Minibinder design against a KN motif and ankyrin repeat protein

The target was KN motif and ankyrin repeat domain-containing protein 2-like from Leptonychotes weddellii, possibly a single domain of it, with the sequence: MSARLLDYVVNIADSNGNTALHYSVSHANFPVVRQLLDSGVCQVDKQNRAGYSPIMLTALATLKTQDDIETILQLFRLGNVNAKASQVRAVRAADPGSPSH

The starting design was a 76-residue minibinder: MDLKEFIKEVKKLVKEYGDEELEEEFEEAIEEVEKEEDEDKPYIALYELMMKKAAESGKPGIKEVFLKFLSLFLSA

Folding the sequences together gives this model.
């Protein structure tokens, strides 16, 4: 599969503005989230038609494992390279819109 | 995984879901992509169809099917 195909497919949005990353986060499928982020081409800050980015959707997700937390941190790092350590604690508390780092 | 194997897995996934209408739509799409000589167009067509169904159906199981499809796709 070509790199152009991967970039296109990973970042295409449906009629609601949702990308694959939106769906995988909203359904708490963090193994798939990790696969998407590892592609290196995800636009992690893209907002759907309701104004939600994948990062914002993490605030609605139930975090069950340490691996889920690590995946969310990877997502935050790609969205914001200056994230504070306190934002990791806020993610555990399900704080909306936590930035990455 | 090559296109032939990917199509086989997609057929299996859609059949396991068990919606006749979805099965028919994917059968038609697969017939069209098997005529396609471009390396990428078959993958794009099947991905876009699956994403459209996940967005439009409202059935909880359909988004899970999309995520399984996505996992197959990213393995290719």
């Amino acid at each position: 599969m070509s790199a152009r195909l991967l970039d296109y497919v990973v970042n295409i949005a449906d009629s609601n503005g949702n990308t694959a990353l939106h769906y995988s986060v909203s359904h708490a499928n963090f193994p798939v989230v990790r696969q998407l982020l590892d592609s290196g081409v995800c636009q992690v800050d893209k907002q759907n038609r309701a104004g939600y980015s994948p990062i914002m959707l993490t605030a609605l997700a139930t975090l069950k494992t340490q691996d889920d937390i690590e995946t969310i941190l990877q997502l935050f790092r790609l969205g914001n390279v200056n994230a504070k350590a306190s934002q990791v604690r806020a993610v555990r508390a399900a704080d909306p819109g936590s930035p990455s780092h | 995984m090559d296109l032939k194997e990917f199509i086989k897995e997609v057929k299996k996934l859609v059949k396991e879901y068990g919606d006749e209408e979805l099965e028919e739509e994917f059968e038609e799409a697969i017939e069209e992509v098997e005529k396609e000589e471009d390396e990428d167009k078959p993958y794009i067509a099947l991905y876009e169809l699956m994403m459209k169904k996940a967005a439009e159906s409202g059935k909880p199981g359909i988004k899970e099917v999309f995520l399984k499809f996505l996992s197959l796709f990213l393995s290719a």

The site was largely helical, with hydrophobic patches at target Leu5, Tyr8, Val9 and Ile12 and at target Ala20, Tyr23, Val32 and Leu36. Polar target residues such as Ser2, Asp14, His27 and Gln35 lay alongside them. The binder's third helix lay mainly against the first patch, and its fourth helix against the second.

All structures and outcomes here are model predictions, untested by experiment. Each candidate was made by mutating the best binder so far, the incumbent, and was compared with it.

The first candidate had glycine in place of Ala55, and predicted affinity was about unchanged. The alanine, on the third helix, had touched target Asp14, whereas the glycine made a backbone hydrogen bond to target Asn16. Binder Glu48 also lost contact with target Ile12. These changes may have roughly cancelled, and the starting design remained the incumbent.

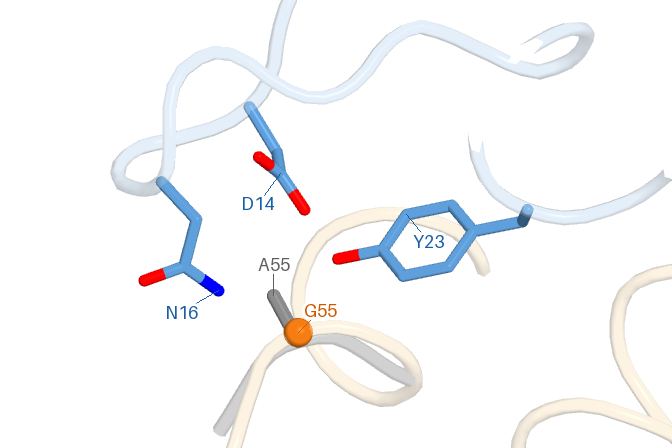
Glycine in place of Ala55 near target Asp14, Asn16 and Tyr23, with the old side chain in gray, the new one in orange and target residues in blue. Each close-up shows one of several predicted models, with close polar atoms joined by dashes; the text goes by what most predictions agree on, which may be fewer bonds.

Glutamate in place of Asp40, phenylalanine in place of Tyr47 and leucine in place of Ala55 were together predicted to weaken binding. The glutamate added a hydrogen bond to the backbone of target Ser2, and the leucine reached target Tyr23. Phenylalanine stayed against target Val9 and Ile12 but, lacking a hydroxyl, lost the tyrosine's hydrogen bond to the Val9 backbone. That loss is a plausible cause, although it was not isolated and other third-helix contacts also disappeared. The set was dropped.

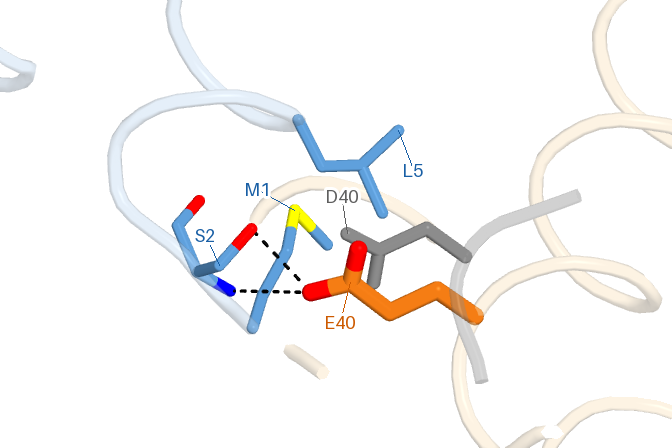
Glutamate in place of Asp40, beside target Met1, Ser2 and Leu5.

With proline in place of Gly58, predicted affinity hardly moved. Neither residue made steady contact with the target from this binder loop, which evidently had room for a more rigid backbone. The incumbent stayed.

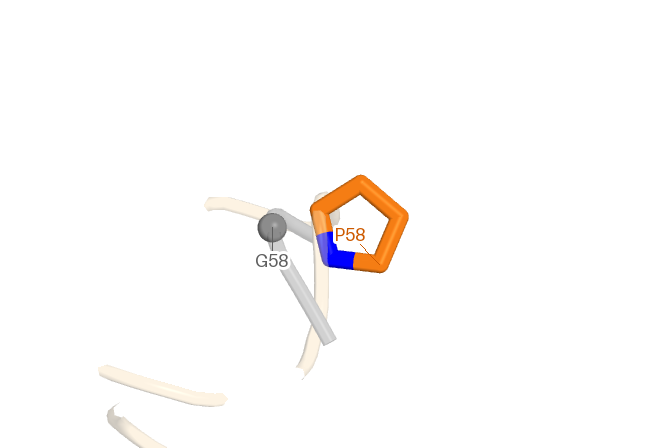
Proline in place of Gly58, with no target residue close enough to be drawn.

Isoleucine in place of Leu67 was predicted to strengthen binding. From the fourth helix, the leucine had touched target Tyr23, Ser24, His27 and Asn29. Isoleucine kept these neighbors and added target Val32, while binder Ala54 came against target Tyr23. Better hydrophobic contact with Val32 may have outweighed some packing lost elsewhere. This candidate became the incumbent.

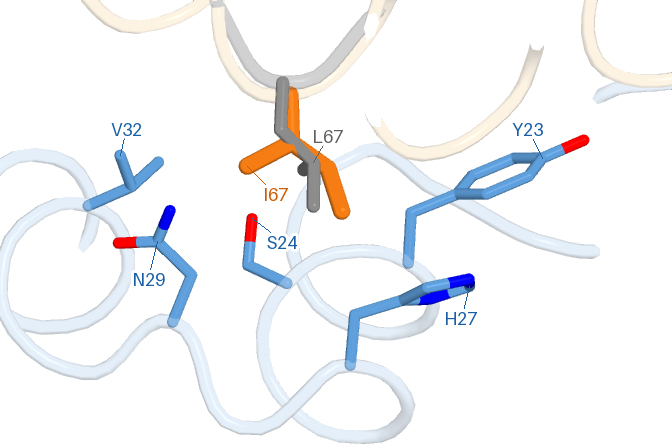
Isoleucine in place of Leu67, among target Tyr23, Ser24, His27, Asn29 and Val32.

Predicted affinity rose with leucine in place of Phe73, further along the fourth helix. Both side chains touched target Met1 and Val9. Nearby, binder Leu70 regained contact with target Leu36, though binder Ile67 lost target Ser24. The smaller, more flexible leucine may have let the helix settle more comfortably, and it was carried forward.

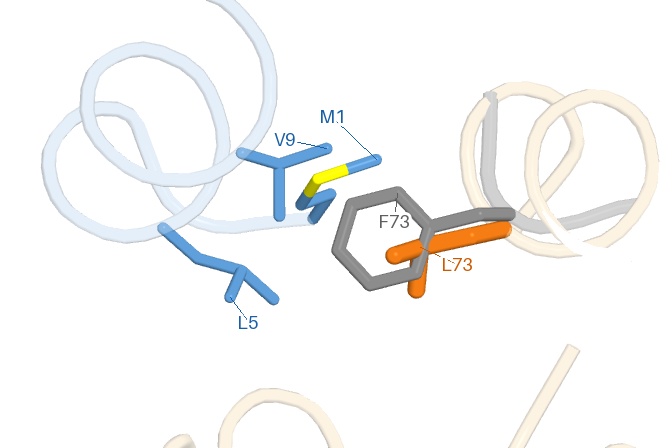
Leucine in place of Phe73, near target Met1, Leu5 and Val9.

Tyrosine in place of Asp40 was computed to be strongly unfavorable. The aspartate, on the third helix, had hydrogen-bonded to target Ser2 and touched target Leu5. The ring lay against both but made no such bond. Hydrogen bonds appeared elsewhere, yet the fourth helix lost contacts with target Tyr23, Val32 and Leu36, suggesting that the bulky residue shifted the binder. Asp40 was retained.

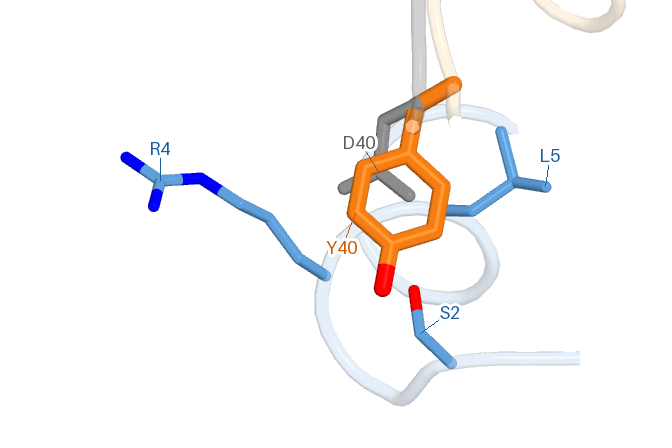
Tyrosine in place of Asp40, beside target Ser2, Arg4 and Leu5.

A candidate with glycine in place of Ala55, proline in place of Gly58, leucine in place of Ile67 and glutamine in place of Ala76 was predicted to strengthen binding. The glycine again hydrogen-bonded to target Asn16, and the proline stayed clear of the target. The restored leucine kept the contact with target Val32 and traded target His27 for Ser24. At the binder's C-terminus, glutamine rested against target Met1, which alanine had only grazed. Glycine and proline had each been neutral earlier, but no single mutation could be credited in this new setting. All four entered the incumbent.

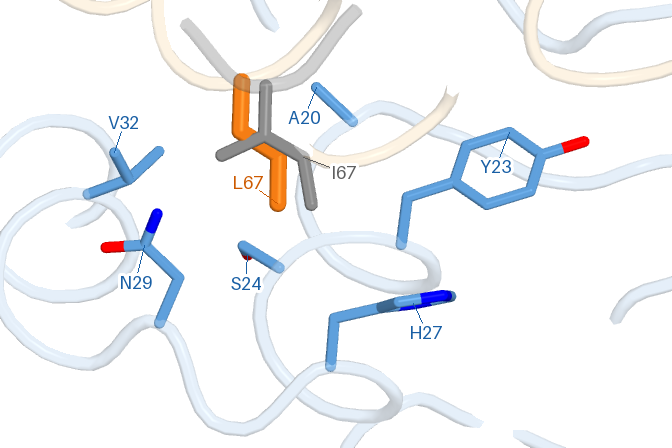
Leucine in place of Ile67, among target Tyr23, Ser24, His27, Asn29 and Val32.

Lysine in place of Glu16, aspartate in place of Glu48 and valine in place of Leu70 were jointly expected to help. Binder position 16, on the first helix, had no steady target contact before or after. The shorter aspartate preserved glutamate's hydrogen bond to target Tyr8. Leucine had pressed against target Val32 and Leu36, while valine only brushed these and target Val9 and Ala20. Binder Tyr47, Met51 and Leu67 gained contacts with target Tyr8, Tyr23 and His27, respectively, although others were lost, including the bond from binder Gly55 to target Asn16. Shorter side chains may have let the helices seat differently. The three mutations were kept as a group.

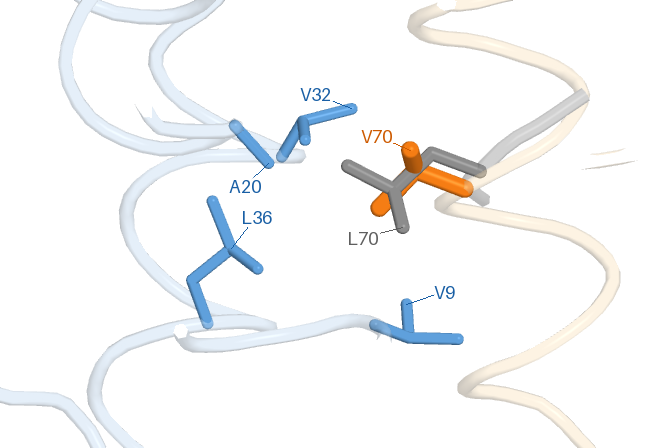
Valine in place of Leu70, facing target Val9, Ala20, Val32 and Leu36.

Valine in place of Glu64 left predicted affinity much as it was. The glutamate, on the fourth helix, had hydrogen-bonded to target His27, which valine barely reached. The bond therefore seemed to contribute little, perhaps because water could satisfy the same groups. The incumbent was unchanged.

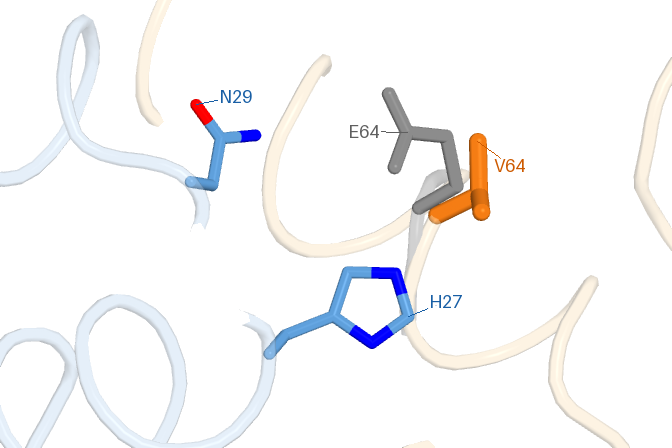
Valine in place of Glu64, near target His27 and Asn29.

Predicted affinity fell with lysine in place of Leu3, glutamate in place of Lys41, glutamate in place of Asp48 and leucine in place of Val70. Binder positions 3 and 41 had no steady target contact in either form. Glu48 still hydrogen-bonded to target Tyr8, and Leu70 restored firmer contact with target Val32 and Leu36, but binder Tyr47 lost its contact with Tyr8. The result fitted a preference for shorter residues at 48 and 70, though the other mutations could have disturbed the binder's own fold. None was kept.

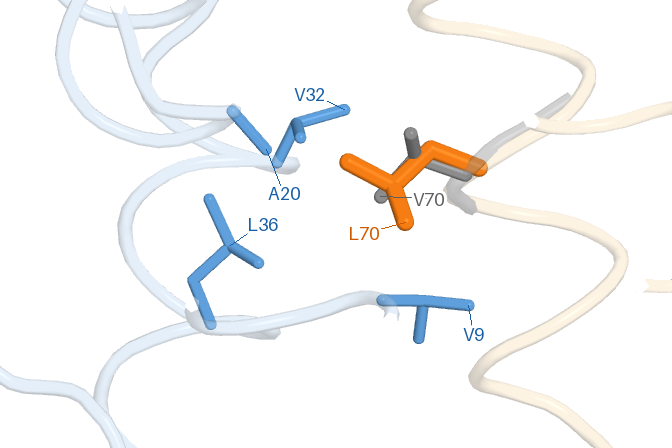
Leucine in place of Val70, facing target Val9, Ala20, Val32 and Leu36.

The combination of leucine in place of Tyr47, glutamate in place of Asp48 and proline in place of Ala54 was expected to hurt badly. Leucine still touched target Tyr8, Val9 and Ile12 but could not hydrogen-bond to the Val9 backbone. Glutamate kept the bond to Tyr8 without packing against it. Proline lost alanine's faint contact with target Tyr23 and, having no backbone amide hydrogen, may have distorted the third helix. The blame could not be divided, and the candidate was discarded.

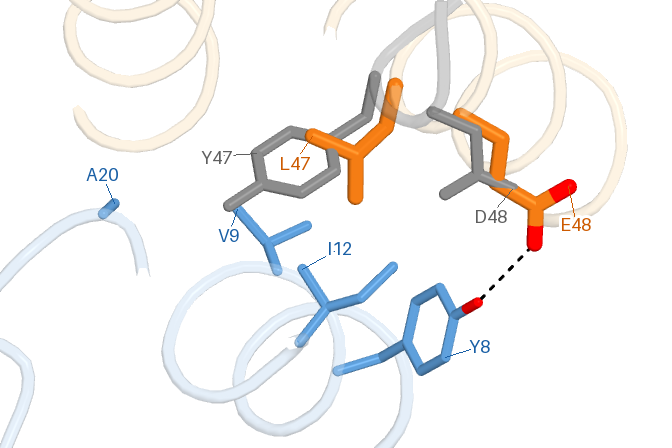
Leucine in place of Tyr47 and glutamate in place of Asp48, near target Tyr8, Val9, Ile12 and Ala20.

Phenylalanine in place of Leu67 was computed to be roughly neutral. The ring kept leucine's contacts with target Tyr23, Ser24, His27 and Asn29 but missed Val32, and binder Ser75 lost its hydrogen bond to target Gln35. The position apparently accepted a larger hydrophobic residue without benefit, so leucine stayed.

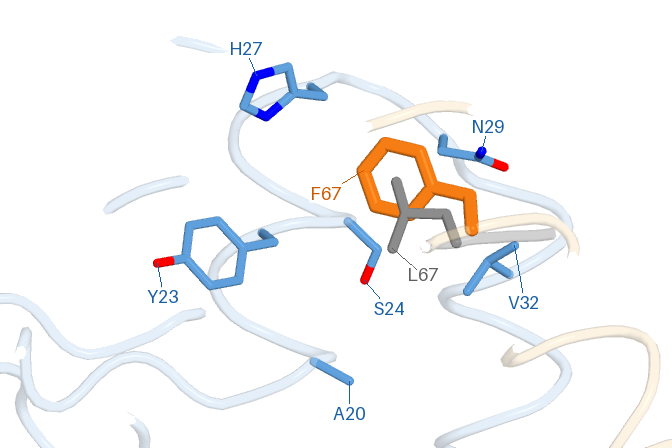
Phenylalanine in place of Leu67, among target Tyr23, Ser24, His27, Asn29 and Val32.

Valine in place of Tyr43, proline in place of Phe66, valine in place of Leu67 and histidine in place of Leu73 were predicted to weaken binding greatly. Val43 still touched target Leu5. Pro66 lost phenylalanine's contacts with target Ala20 and Tyr23, Val67 reached only target Tyr23 and Val32, and the more polar His73 touched target Met1 instead of Val9. Reduced hydrophobic coverage and a proline within the fourth helix were both likely contributors. The incumbent stood.

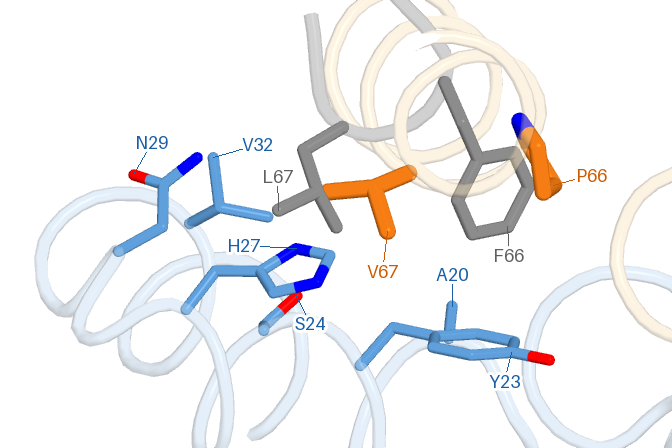
Valine in place of Leu67 and proline in place of Phe66, near target Ala20, Tyr23, His27 and Val32.

With tyrosine in place of Val70, predicted affinity fell sharply. Where valine had made only light contacts, tyrosine pressed against target Ala20, Val32 and Leu36 and hydrogen-bonded to the backbone of target Val9. However, binder Lys63 and Leu67 both lost target Tyr23, and binder Met51 lost target Asp14. The ring may have been too large for the space, improving its own contacts at its neighbors' expense. Valine was retained.

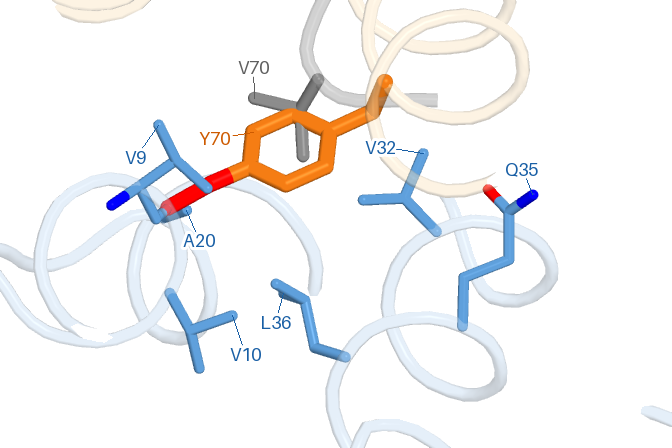
Tyrosine in place of Val70, among target Val9, Ala20, Val32 and Leu36.

Phenylalanine in place of Ala54, tyrosine in place of Lys63, histidine in place of Glu64 and tyrosine in place of Leu74 were computed to be highly unfavorable. The model could not place this binder reliably, so its new contacts were unknown. In the incumbent, Ala54, Lys63 and Glu64 had lain around target Tyr23 and His27, and Leu74 against target Gln35 and Leu36. Crowding by the added rings was one possible explanation. The mutations were dropped.

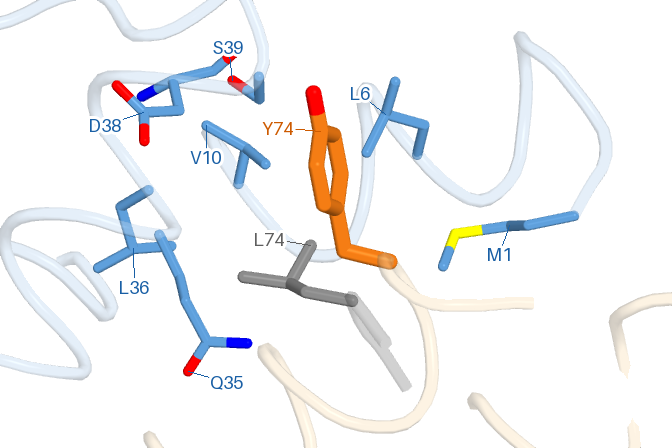
Tyrosine in place of Leu74, laid onto the earlier design's pose near target Leu6, Val10, Gln35 and Leu36.

A large fall in predicted affinity followed leucine in place of Asp48, proline in place of Gly55, alanine in place of Glu64 and aspartate in place of Leu67. The binding position was too uncertain to give new contacts. Leucine and alanine could not supply the former side-chain hydrogen bonds to target Tyr8 and His27, and proline may have strained the third helix. Aspartate put a charge where leucine had covered target Tyr23 and Val32, which was probably costly, though not tested alone. Nothing was carried forward.

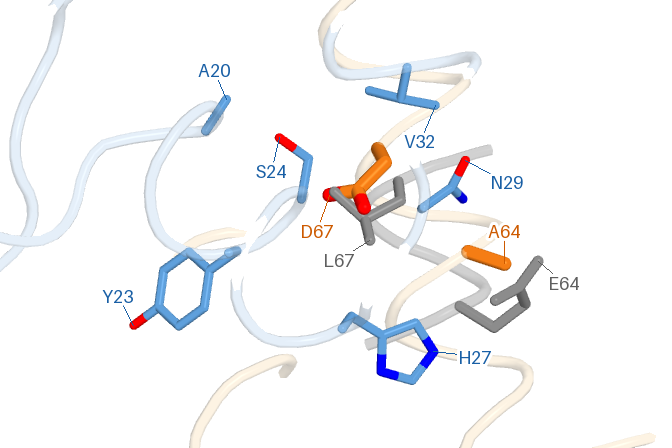
Aspartate in place of Leu67 and alanine in place of Glu64, laid onto the earlier design's pose near target Tyr23, His27, Asn29 and Val32.

Arginine in place of Glu64, proline in place of Leu67 and alanine in place of Ser71 were expected to hurt severely. Arginine made no steady target contact, and proline kept only target Asn29 among leucine's partners. Alanine lost serine's hydrogen bonds to target Gln35, as did the unmutated binder Ser75. Since the bond from Glu64 had seemed dispensable, suspicion fell mainly on the mid-helix proline and the loosened hold on Gln35. The incumbent remained.

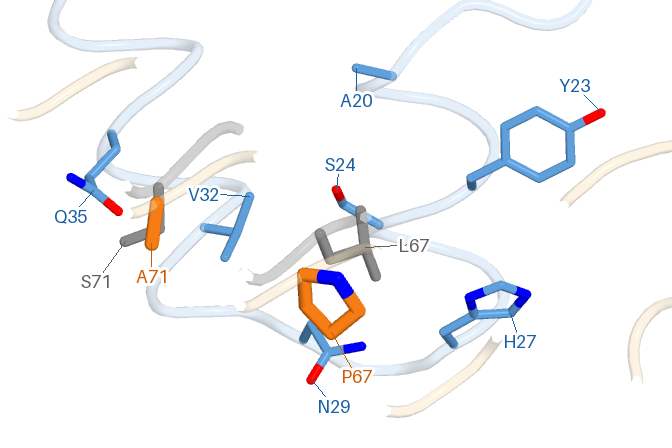
Proline in place of Leu67 and alanine in place of Ser71, near target Tyr23, Asn29, Val32 and Gln35.

The best design overall came from the eighth candidate. It differed from the start by Lys16, Asp48, Gly55, Pro58, Val70, Leu73 and Gln76, with position 67 back at leucine. It was predicted to bind far more strongly than the start, with a confidently modelled interface, and its sequence was: MDLKEFIKEVKKLVKKYGDEELEEEFEEAIEEVEKEEDEDKPYIALYDLMMKKAGESPKPGIKEVFLKFVSLLLSQ

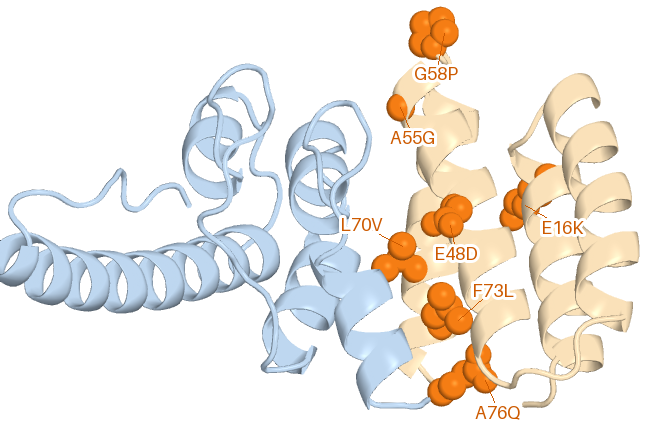
The whole final complex, with the target in pale blue, the binder in pale orange and the side chains that differ from the start as orange spheres.

The predictions favored two intact binder helices carrying hydrophobic side chains of well-matched size. On the third helix, binder Tyr43, Ile44, Tyr47 and Met51 covered the target surface from Leu5 to Tyr23. Hydrogen bonds ran from binder Asp40 to target Ser2, from binder Asp48 to target Tyr8, and from binder Tyr47 to the target Val9 backbone. Both candidates lacking that tyrosine fared worse, although both carried other mutations.

On the fourth helix, the predictions favored leucine, isoleucine or phenylalanine at binder position 67, beside binder Phe66 and facing target Tyr23 and His27. They favored a modest aliphatic residue such as valine at 70, and leucine over phenylalanine at 73. Binder Leu74 covered target Leu36, and binder Ser71 and Ser75 hydrogen-bonded to target Gln35, while positions 58 and 64 tolerated substitution. The clearest things to avoid were tyrosine at binder positions 40 and 70. Prolines within the interface helices, a charge at 67 and several added rings at once were also disfavored, on the less direct evidence of combined mutations.